# Redesigning a Nanobody Against NEDD8, One Trial at a Time

The target is the ubiquitin-like protein NEDD8.

Target sequence: MLIKVKTLTGKEIEIDIEPTDKVERIKERVEEKEGIPPQQQRLIYSGKQMNDEKTAADYKIQGGSVLHLVLALRGGVARP

Starting nanobody, numbered sequentially from its first residue: EVQLVESGGGLVQAGGSLRLSCVASGITISNHAMAWYRQPPGNERDWVATIIGGETFYADSVKGRFTVSRDNAKNTLYLQMNSLEPEDTATYYCWDINEEIWGQGTLVTVSS

Computed backbone of the complex, before any changes:
Amino acid sequence: MLIKVKTLTGKEIEIDIEPTDKVERIKERVEEKEGIPPQQQRLIYSGKQMNDEKTAADYKIQGGSVLHLVLALRGGVARP
Amino acid sequence: EVQLVESGGGLVQAGGSLRLSCVASGITISNHAMAWYRQPPGNERDWVATIIGGETFYADSVKGRFTVSRDNAKNTLYLQMNSLEPEDTATYYCWDINEEIWGQGTLVTVSS
Repeated sequence: MLIKVKTLTGKEIEIDIEPTDKVERIKERVEEKEGIPPQQQRLIYSGKQMNDEKTAADYKIQGGSVLHLVLALRGGVARP
Repeated sequence: EVQLVESGGGLVQAGGSLRLSCVASGITISNHAMAWYRQPPGNERDWVATIIGGETFYADSVKGRFTVSRDNAKNTLYLQMNSLEPEDTATYYCWDINEEIWGQGTLVTVSS
């Protein structure tokens, strides 16, 4: 099924996934398209941040669903 | 240093309202994805609301009663809580999804 992934800058990409795909696998699909390592990705669906170990079906994701992609900052907070 | 500091919690009667604030320092949150979570006594943290760009999202249990917003000039995230119920009793935490940092929490107690 085709879903959309939207960034904070408004860029949208399409990826093809299965209901049984784990969130980690969805992040790998995003990496294939955008070159962003999965460990830097935060995926959000309907406002809820997604767990890597859950599946698309666990979040009730369907064809045409829109996920939000938020990029992690490496190492958390920088100190002065 | 980066900090999120929540405030505005307290004791309120059922049916009442509170407005929580989360002030950010050391970062600008205007272009961040931000969320509110809550932890009822003796339970896990539960998702409450998220603001991403110009879009807002809510857990079913709070839809129509809670409103998340932000004031970019004050670098502050808000949660307006109306029609409060005893089940809303929890410590409320601000979460920056980009930075992966929590605030220290503010306690909300809703009495019958």

The structures and effects on binding described here are all computed: reasonable guesses from a model, not laboratory measurements.

## 1. Gly53Asn + Ile97Lys

Q: In the starting template, Gly53 in CDR2 only brushes the target's Leu8, while Ile97 in CDR3 lies against the target's Arg42 and Ile44. What happens when they become asparagine and lysine?

A: The pair is predicted to be strongly damaging, so the template stays as it is. The model finds no reliable placement for either new side chain. A likely reason is charge: lysine is positive, and so is the target's Arg42, next to which Ile97 sat.

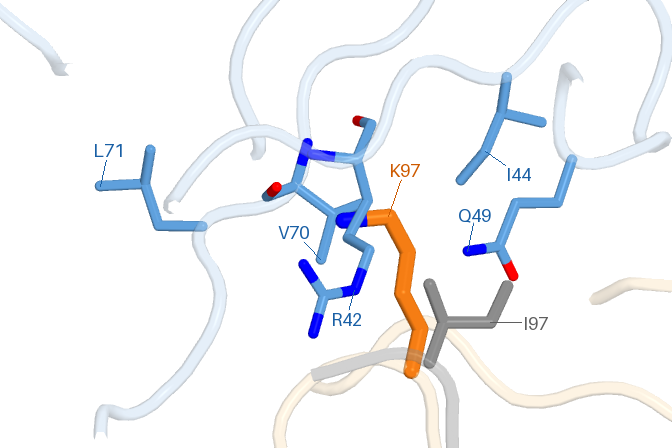
Ile97Lys laid onto the earlier design's pose, near target residues Arg42, Ile44, Gln49, Val70 and Leu71, with the old side chain gray, the new one orange and the target blue. The close-ups each come from a single predicted structure, whose polar contacts are dashed; a bond that most other predictions lack is treated as absent in the text.

## 2. Phe57Ile + Ile97Thr

Q: Phe57 in CDR2 covers the target's Ser46, Gly47 and His68, and Ile97 again starts on Arg42 and Ile44. Can smaller side chains do both jobs?

A: These mutations are predicted to destabilize the complex, and the template is unchanged. Thr97 keeps Arg42 and Ile44 and adds Val70, and the binder's Trp47 gains Ser46. Ile57, however, touches only Gly47. Losing the broad aromatic ring at position 57 probably costs more than the new contacts return.

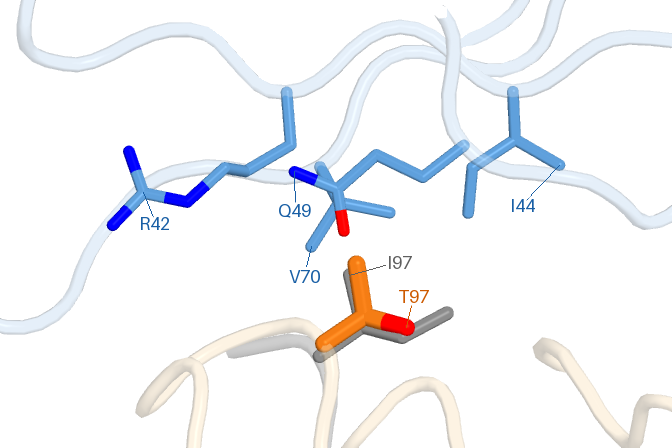
Ile97Thr beside target residues Arg42, Ile44, Gln49 and Val70.

## 3. Phe57Tyr + Asn98Asp

Q: This trial keeps a ring at position 57 but adds a hydroxyl. It also changes Asn98 in CDR3, which rests on the target's Val70 and shares a backbone-to-backbone hydrogen bond with Leu73. How does the pair fare?

A: It is predicted to be harmful, and neither mutation is kept. Tyr57 holds Ser46 and Gly47 and hydrogen-bonds to His68. Asp98 still meets Val70, but the backbone bond to Leu73 disappears, as do binder contacts from Ala33, Ile52 and Trp95. A negative charge against apolar Val70 is a plausible cause.

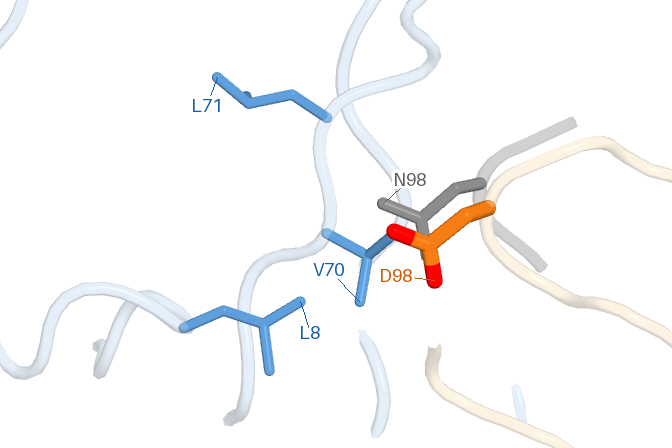
Asn98Asp beside target residues Leu8, Val70 and Leu71.

## 4. Thr50Gln + Phe57Leu

Q: Thr50 in CDR2 packs against the target's Gly47, and its side chain hydrogen-bonds to that residue's backbone. Phe57 sits close by, over Ser46, Gly47 and His68. What if they become glutamine and leucine?

A: The model predicts a severely destabilized complex, and the template stands. Neither new residue has a dependable position. Glutamine is polar like threonine but longer, so it may not fit where the small side chain did; the trial cannot separate its effect from that of Leu57.

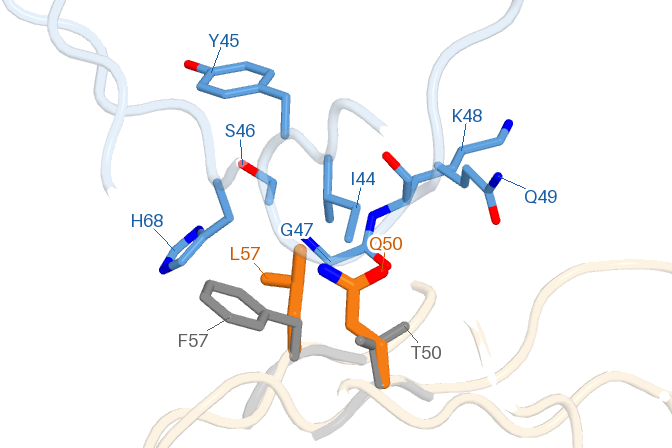
Thr50Gln and Phe57Leu laid onto the earlier design's pose, near target residues Ile44, Tyr45, Ser46, Gly47, Lys48, Gln49 and His68.

## 5. Gly53Asp + Phe57Leu

Q: Leu57 returns, this time beside an aspartate at position 53, where glycine makes only slight contact with the target's Leu8. Does the new partner change the picture?

A: The combination is still predicted to be damaging, though less drastically than the previous one, and the template is retained. Both new side chains are left without a trustworthy pose. Leucine is apolar but has no aromatic ring, which may be what the surface around His68 misses.

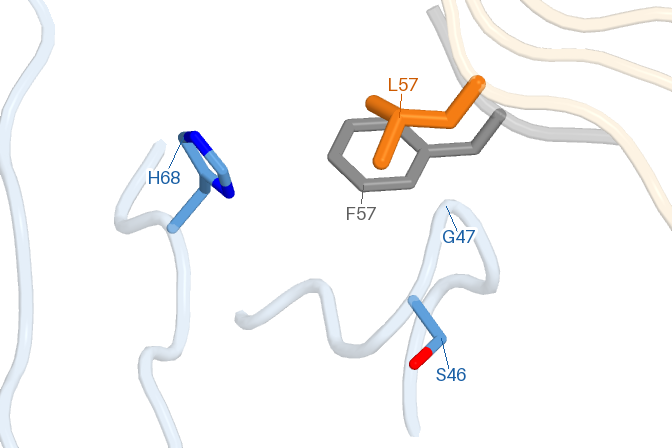
Phe57Leu beside target residues Ser46, Gly47 and His68.

## 6. Glu55Ser + Ile97Trp + Glu100Ala

Q: Three contacts change at once. Glu55 in CDR2 hydrogen-bonds to the target's His68, Ile97 packs on Arg42 and Ile44, and Glu100 in CDR3 forms a salt bridge with Arg42. Can serine, tryptophan and alanine take over?

A: Together they are predicted to be very harmful, and none is carried forward. No confident arrangement emerges for any of the three. Serine is shorter than glutamate and uncharged, so it probably cannot replace the link to His68, but the trial does not isolate that loss.

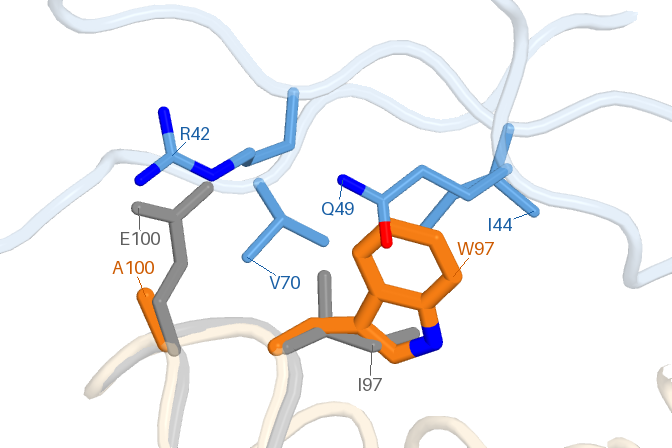
Ile97Trp and Glu100Ala laid onto the earlier design's pose, near target residues Arg42, Ile44, Gln49 and Val70.

## 7. Ile97Tyr + Glu99Ala

Q: Ile97 still covers the target's Arg42 and Ile44, while its neighbor Glu99 leans on Leu73. What do a tyrosine and an alanine do here?

A: This pair is predicted to be advantageous, so Tyr97 and Ala99 enter the template. Tyr97 packs on Ile44 and Gln49, and its side chain hydrogen-bonds to the backbone of Gly47. Ala99 makes only faint contact with Leu73 and Gly76, and Trp95 loses its hydrogen bond to Gln49. The likely gain is the aromatic ring against apolar Ile44.

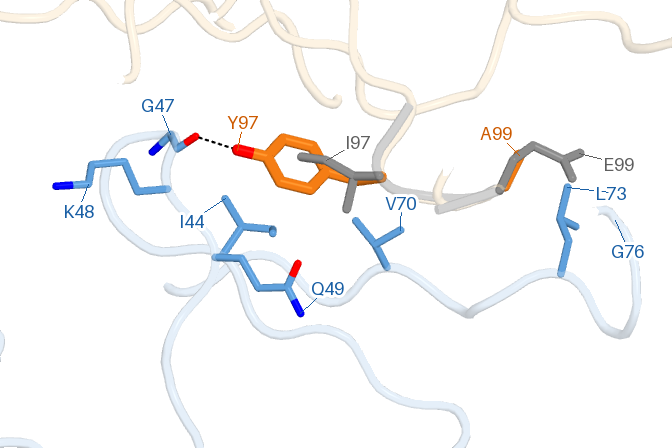
Ile97Tyr and Glu99Ala beside target residues Ile44, Gly47, Lys48, Gln49, Val70, Leu73 and Gly76.

## 8. His32Arg + Thr50Ile + Ile52Thr

Q: His32 in CDR1 just grazes the target's Leu73. Thr50 bonds to the backbone of Gly47, and Ile52 in CDR2 packs on Ile44 and His68. What follows from arginine, isoleucine and threonine?

A: The trio is predicted to be strongly destabilizing, leaving the template as before. None of the new side chains is placed with confidence. Position 52 faces apolar Ile44, so swapping isoleucine for the smaller, more polar threonine probably hurts, though the other two mutations may contribute.

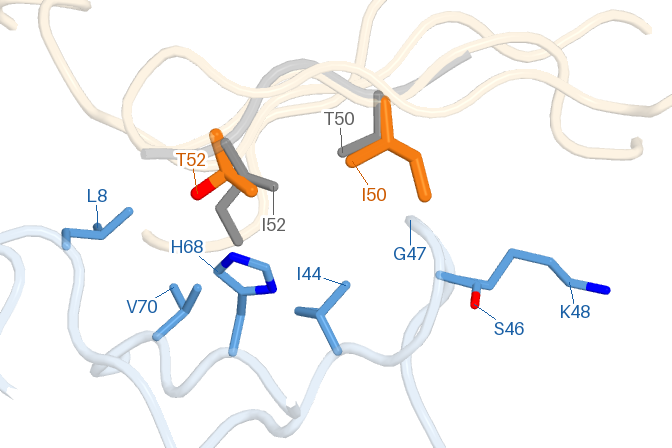
Thr50Ile and Ile52Thr laid onto the earlier design's pose, near target residues Leu8, Ile44, Ser46, Gly47, Lys48, His68 and Val70.

## 9. Thr50Arg + Tyr97His + Ala99Asn

Q: Now arginine replaces Thr50 at the target's Gly47, histidine replaces Tyr97 over Ile44 and Gln49, and asparagine replaces Ala99, which barely meets Leu73 and Gly76. Is the template improved?

A: No: the mutations are predicted to be highly damaging and are dropped. The model commits to no pose for any of them. One plausible problem is Arg50, a large positive side chain introduced close to the target's own positive Lys48.

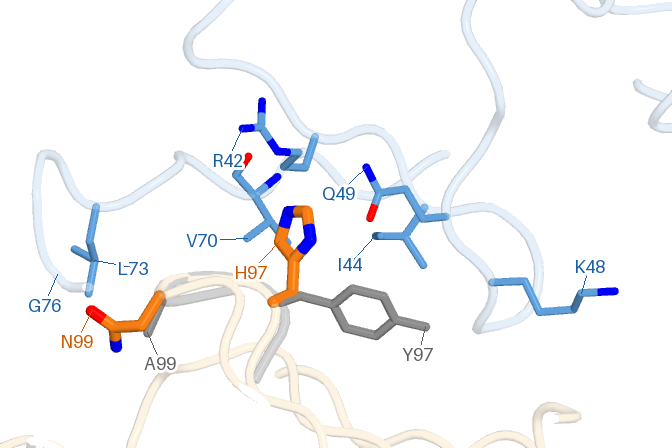
Tyr97His and Ala99Asn laid onto the earlier design's pose, near target residues Arg42, Ile44, Lys48, Gln49, Val70, Leu73 and Gly76.

## 10. Asn31Asp + Asn98Lys

Q: Asn31 in CDR1 sits at the edge of the target's Leu8. Asn98 now packs on Val70 and Leu73, its side chain bonds to the backbone of Leu71, and its backbone pairs with that of Leu73. What if both positions become charged?

A: The prediction is a heavily destabilized complex, and the template does not move. Neither charged residue finds a convincing position. Lysine is poorly suited to an area lined by Val70, Leu71 and Leu73, which offers apolar side chains and no opposite charge.

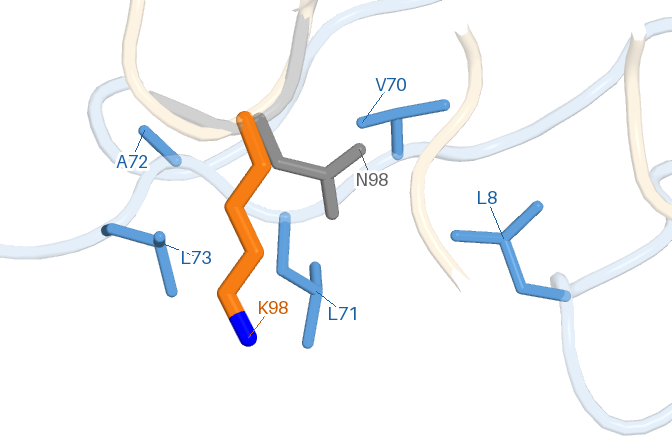
Asn98Lys laid onto the earlier design's pose, near target residues Leu8, Val70, Leu71, Ala72 and Leu73.

## 11. Asn31Met + Asn98Met

Q: The same two positions, and the same original contacts, are now tested with methionine. How does an apolar, flexible side chain compare?

A: Both mutations join the template, because together they are predicted to be helpful. Met98 packs on Leu8, Val70 and Leu71 and keeps the backbone pairing with Leu73, while giving up the side-chain bond to Leu71's backbone. Met31 still only skims Leu8. The apolar match at position 98 probably explains much of the gain, though the mutations are not tested apart.

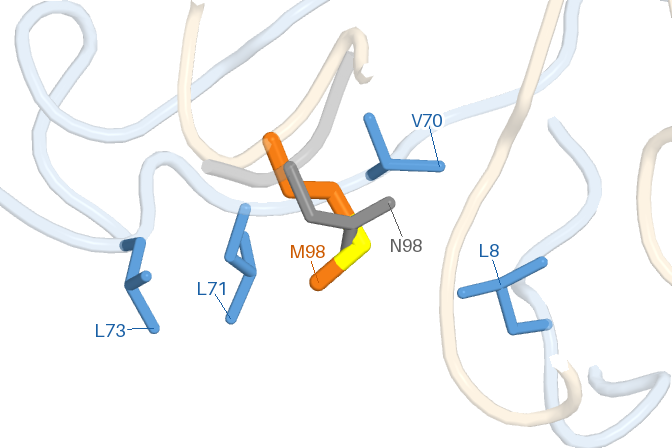
Asn98Met beside target residues Leu8, Val70, Leu71 and Leu73.

## 12. Phe57Trp + Met98Ile

Q: Phe57 covers Ser46, Gly47 and His68, and Met98 covers Leu8, Val70 and Leu71. Can a larger ring and a branched apolar side chain stand in for them?

A: They are predicted to be severely harmful, so Phe57 and Met98 remain in the template. Oddly, Trp57 touches the same three target residues, and Ile98 keeps Leu8, Val70 and the backbone bond to Leu73, trading packing on Leu71 for Leu73. The contacts do not account for this result.

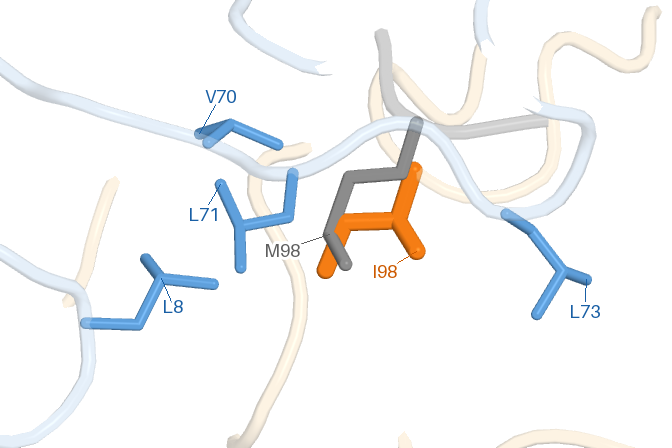
Met98Ile beside target residues Leu8, Val70, Leu71 and Leu73.

## 13. Ala33Asn + Met98Asn + Glu100Leu

Q: Ala33 in CDR1 lightly touches the target's Ile44 and Val70. Met98 packs on Leu8, Val70 and Leu71, and Glu100 holds Arg42 through a salt bridge. What becomes of the complex with asparagine, asparagine and leucine?

A: A large loss is predicted, and all three mutations are discarded. The model gives none of them a firm position. Two polar asparagines now face a largely apolar part of the target, which is a reasonable explanation, but the blame cannot be divided among the three.

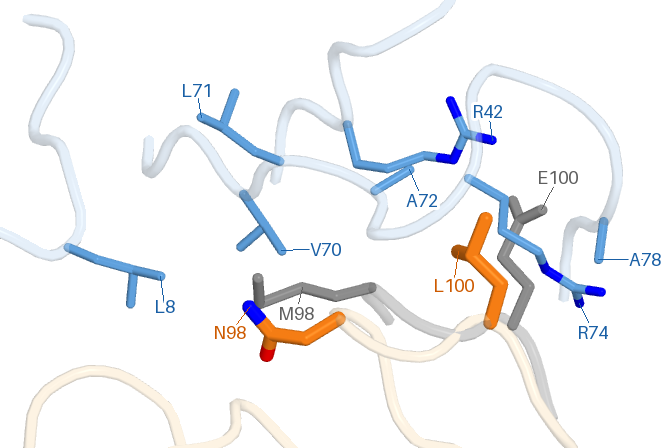
Met98Asn and Glu100Leu beside target residues Leu8, Arg42, Val70, Leu71, Ala72, Arg74 and Ala78.

## 14. Tyr97Glu + Glu100Asn

Q: Tyr97 lies on Ile44 and Gln49 and bonds to the backbone of Gly47, while Glu100 pairs with the target's Arg42. What if the acid moves to position 97 and a neutral asparagine takes position 100?

A: This is predicted to be extremely damaging, and the template keeps Tyr97 and Glu100. The backbone of Glu97 hydrogen-bonds to Arg42, but the packing on Ile44 and Gln49 is gone. Asn100 comes only marginally near Gly76 and Ala78. A charged side chain is probably a poor substitute for a ring beside Ile44.

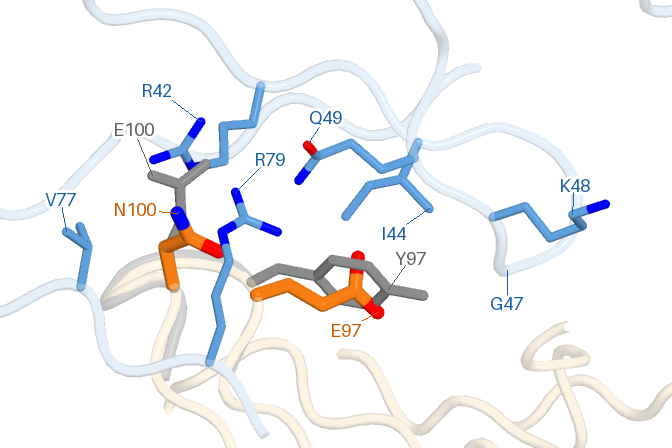
Tyr97Glu and Glu100Asn beside target residues Arg42, Ile44, Gly47, Lys48, Gln49, Val77 and Arg79.

## 15. Gly53Gln + Tyr97Phe + Glu100Ala

Q: Gly53 hardly meets Leu8, Tyr97 packs on Ile44 and Gln49 and bonds to Gly47's backbone, and Glu100 forms its salt bridge with Arg42. What is the effect of glutamine, phenylalanine and alanine?

A: The set is predicted to stabilize the complex, and all three mutations pass into the template. Gln53 packs on Leu8, and its side chain hydrogen-bonds to that residue's backbone. Phe97 stays on Ile44 and Gln49, with its own backbone bonding to Arg42. Ala100 has little contact left. The new reach to Leu8 may outweigh the lost salt bridge.

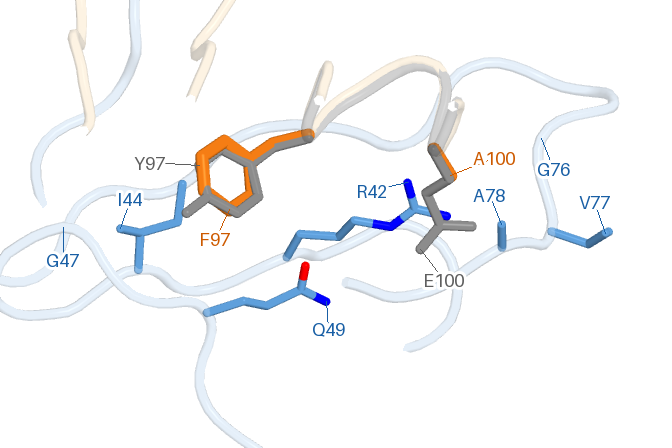
Tyr97Phe and Glu100Ala beside target residues Arg42, Ile44, Gly47, Gln49, Gly76, Val77 and Ala78.

## 16. Ala33Leu + Phe97Gln

Q: Ala33 sits lightly by Ile44 and Val70, and Phe97 packs on Ile44 and Gln49. How does the template respond to leucine and glutamine?

A: Badly, according to the model: the pair is predicted to be strongly harmful and is not adopted. Neither side chain is confidently placed. Glutamine is polar and has no ring, so it probably cannot cover Ile44 as phenylalanine does, while the added bulk of Leu33 remains a second suspect.

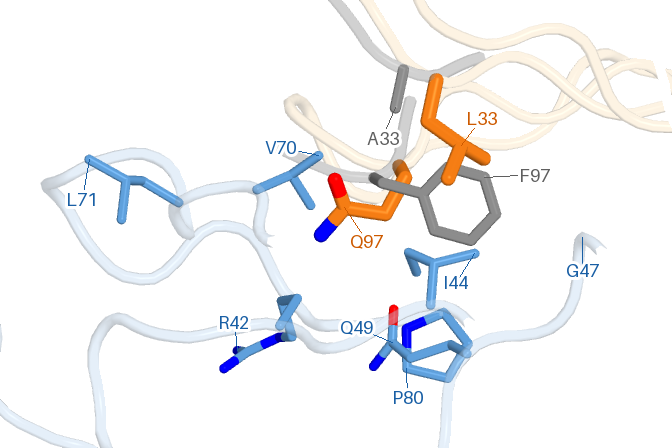
Ala33Leu and Phe97Gln beside target residues Arg42, Ile44, Gly47, Gln49, Val70, Leu71 and Pro80.

## 17. Thr50Tyr + Phe97Leu + Ala100Pro

Q: Thr50 bonds to Gly47's backbone, Phe97 packs on Ile44 and Gln49, and Ala100 is only loosely near Arg42 and Ala78. What do tyrosine, leucine and proline bring?

A: They are predicted to destabilize the complex greatly, so the template is kept. All three lack a settled pose. Leu97 is apolar but not aromatic, which hints that greasiness alone may not be enough there; the changes at positions 50 and 100 keep that inference tentative.

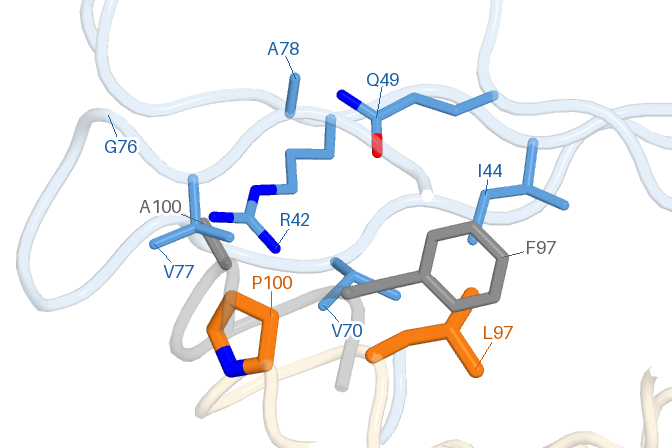
Phe97Leu and Ala100Pro beside target residues Arg42, Ile44, Gln49, Val70, Gly76, Val77 and Ala78.

## 18. Phe97Asn + Ala100Tyr

Q: Here the ring leaves position 97, where it covers Ile44 and Gln49, and a ring appears at position 100, where alanine has only faint contact with Arg42 and Ala78. Is that an even trade?

A: Far from it: the exchange is predicted to be deeply damaging, and the template holds. The model cannot place either residue with confidence. Asn97 is small and polar, probably a weak partner for apolar Ile44.

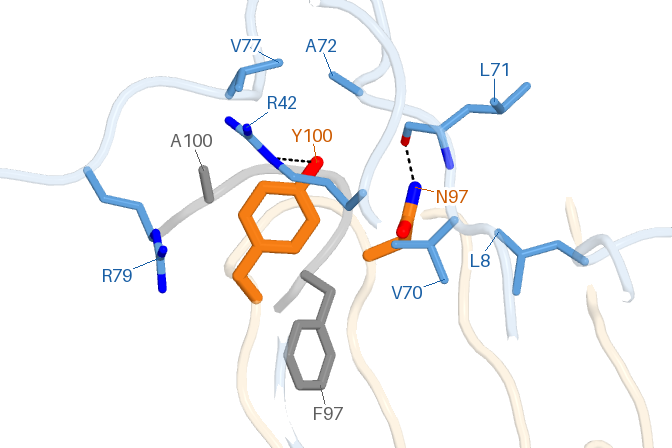
Phe97Asn and Ala100Tyr beside target residues Leu8, Arg42, Val70, Leu71, Ala72, Val77 and Arg79.

## 19. Trp95Ile + Ala100Tyr

Q: Trp95 in CDR3 packs on the target's Arg79 and Pro80 in the current template. What happens when it becomes isoleucine, with tyrosine again at position 100?

A: The mutations are predicted to be severely destabilizing, and neither is retained. Tyr100 does pack on Arg42, but Ile95 has no lasting contact with the target, and the binder's Tyr37 and Trp102 both lose Pro80. Losing tryptophan's large aromatic surface is the likeliest cause.

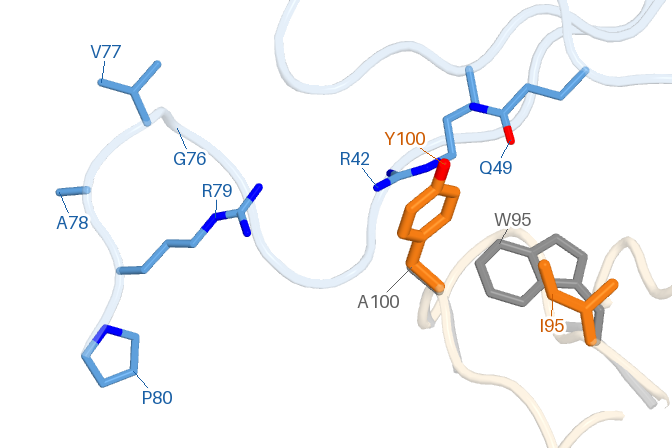
Trp95Ile and Ala100Tyr beside target residues Arg42, Gln49, Gly76, Val77, Ala78, Arg79 and Pro80.

## The best design overall

The best design is the template from trial 15. It carries Asn31Met + Gly53Gln + Ile97Phe + Asn98Met + Glu99Ala + Glu100Ala, and is predicted to be far better than the start.

Final nanobody: EVQLVESGGGLVQAGGSLRLSCVASGITISMHAMAWYRQPPGNERDWVATIIQGETFYADSVKGRFTVSRDNAKNTLYLQMNSLEPEDTATYYCWDFMAAIWGQGTLVTVSS

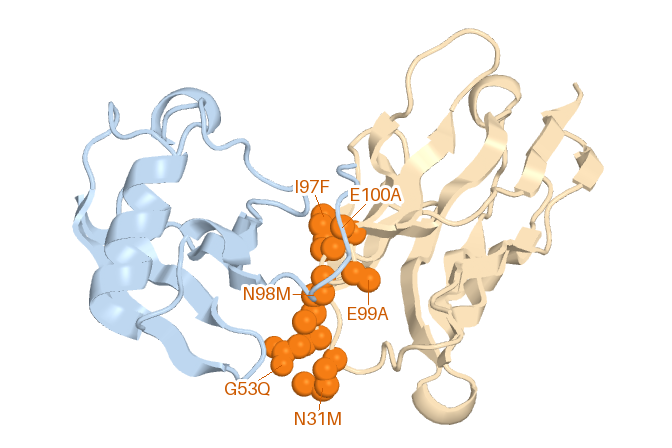
The whole final complex, with NEDD8 pale blue, the nanobody pale orange and the side chains that differ from the start shown as orange spheres.

## What NEDD8 wants from this binder

The predictions favor an apolar center with a few well-placed polar contacts around it. Position 97 favors an aromatic side chain over the target's Ile44 and Gln49: tyrosine and phenylalanine both appear in improved designs, while charged, polar and smaller apolar replacements all appear in worse ones. Tryptophan also fails, but only alongside two other mutations. Position 98 favors methionine against Leu8, Val70 and Leu71; aspartate, lysine and a return to asparagine fare poorly in their combinations, and so, less explicably, does isoleucine.

In CDR2, the predictions favor keeping Thr50 at Gly47, Ile52 on Ile44 and His68, and Phe57 over Ser46, Gly47 and His68. No replacement at these positions appears in an improved design, though none is tested alone. Glu55 is also worth keeping, since in the final model it hydrogen-bonds to His68 and forms a salt bridge with Lys6. At position 53, glutamine is favored for its reach to Leu8, whereas asparagine and aspartate occur only in losing pairs.

At the far edge, Trp95 looks valuable against Arg79 and Pro80, with Tyr37 and Trp102 also meeting Pro80. Ala33 seems best left small. Position 100 is subtler: its salt bridge to Arg42 appears dispensable once the surroundings change, yet proline and tyrosine there feature only in failed combinations.

What to avoid, then, is charge or strong polarity facing Ile44 and Val70, and the loss of the rings at positions 57, 95 and 97. Since every trial combines mutations, these remain predicted preferences, and testing them singly would be the natural next step.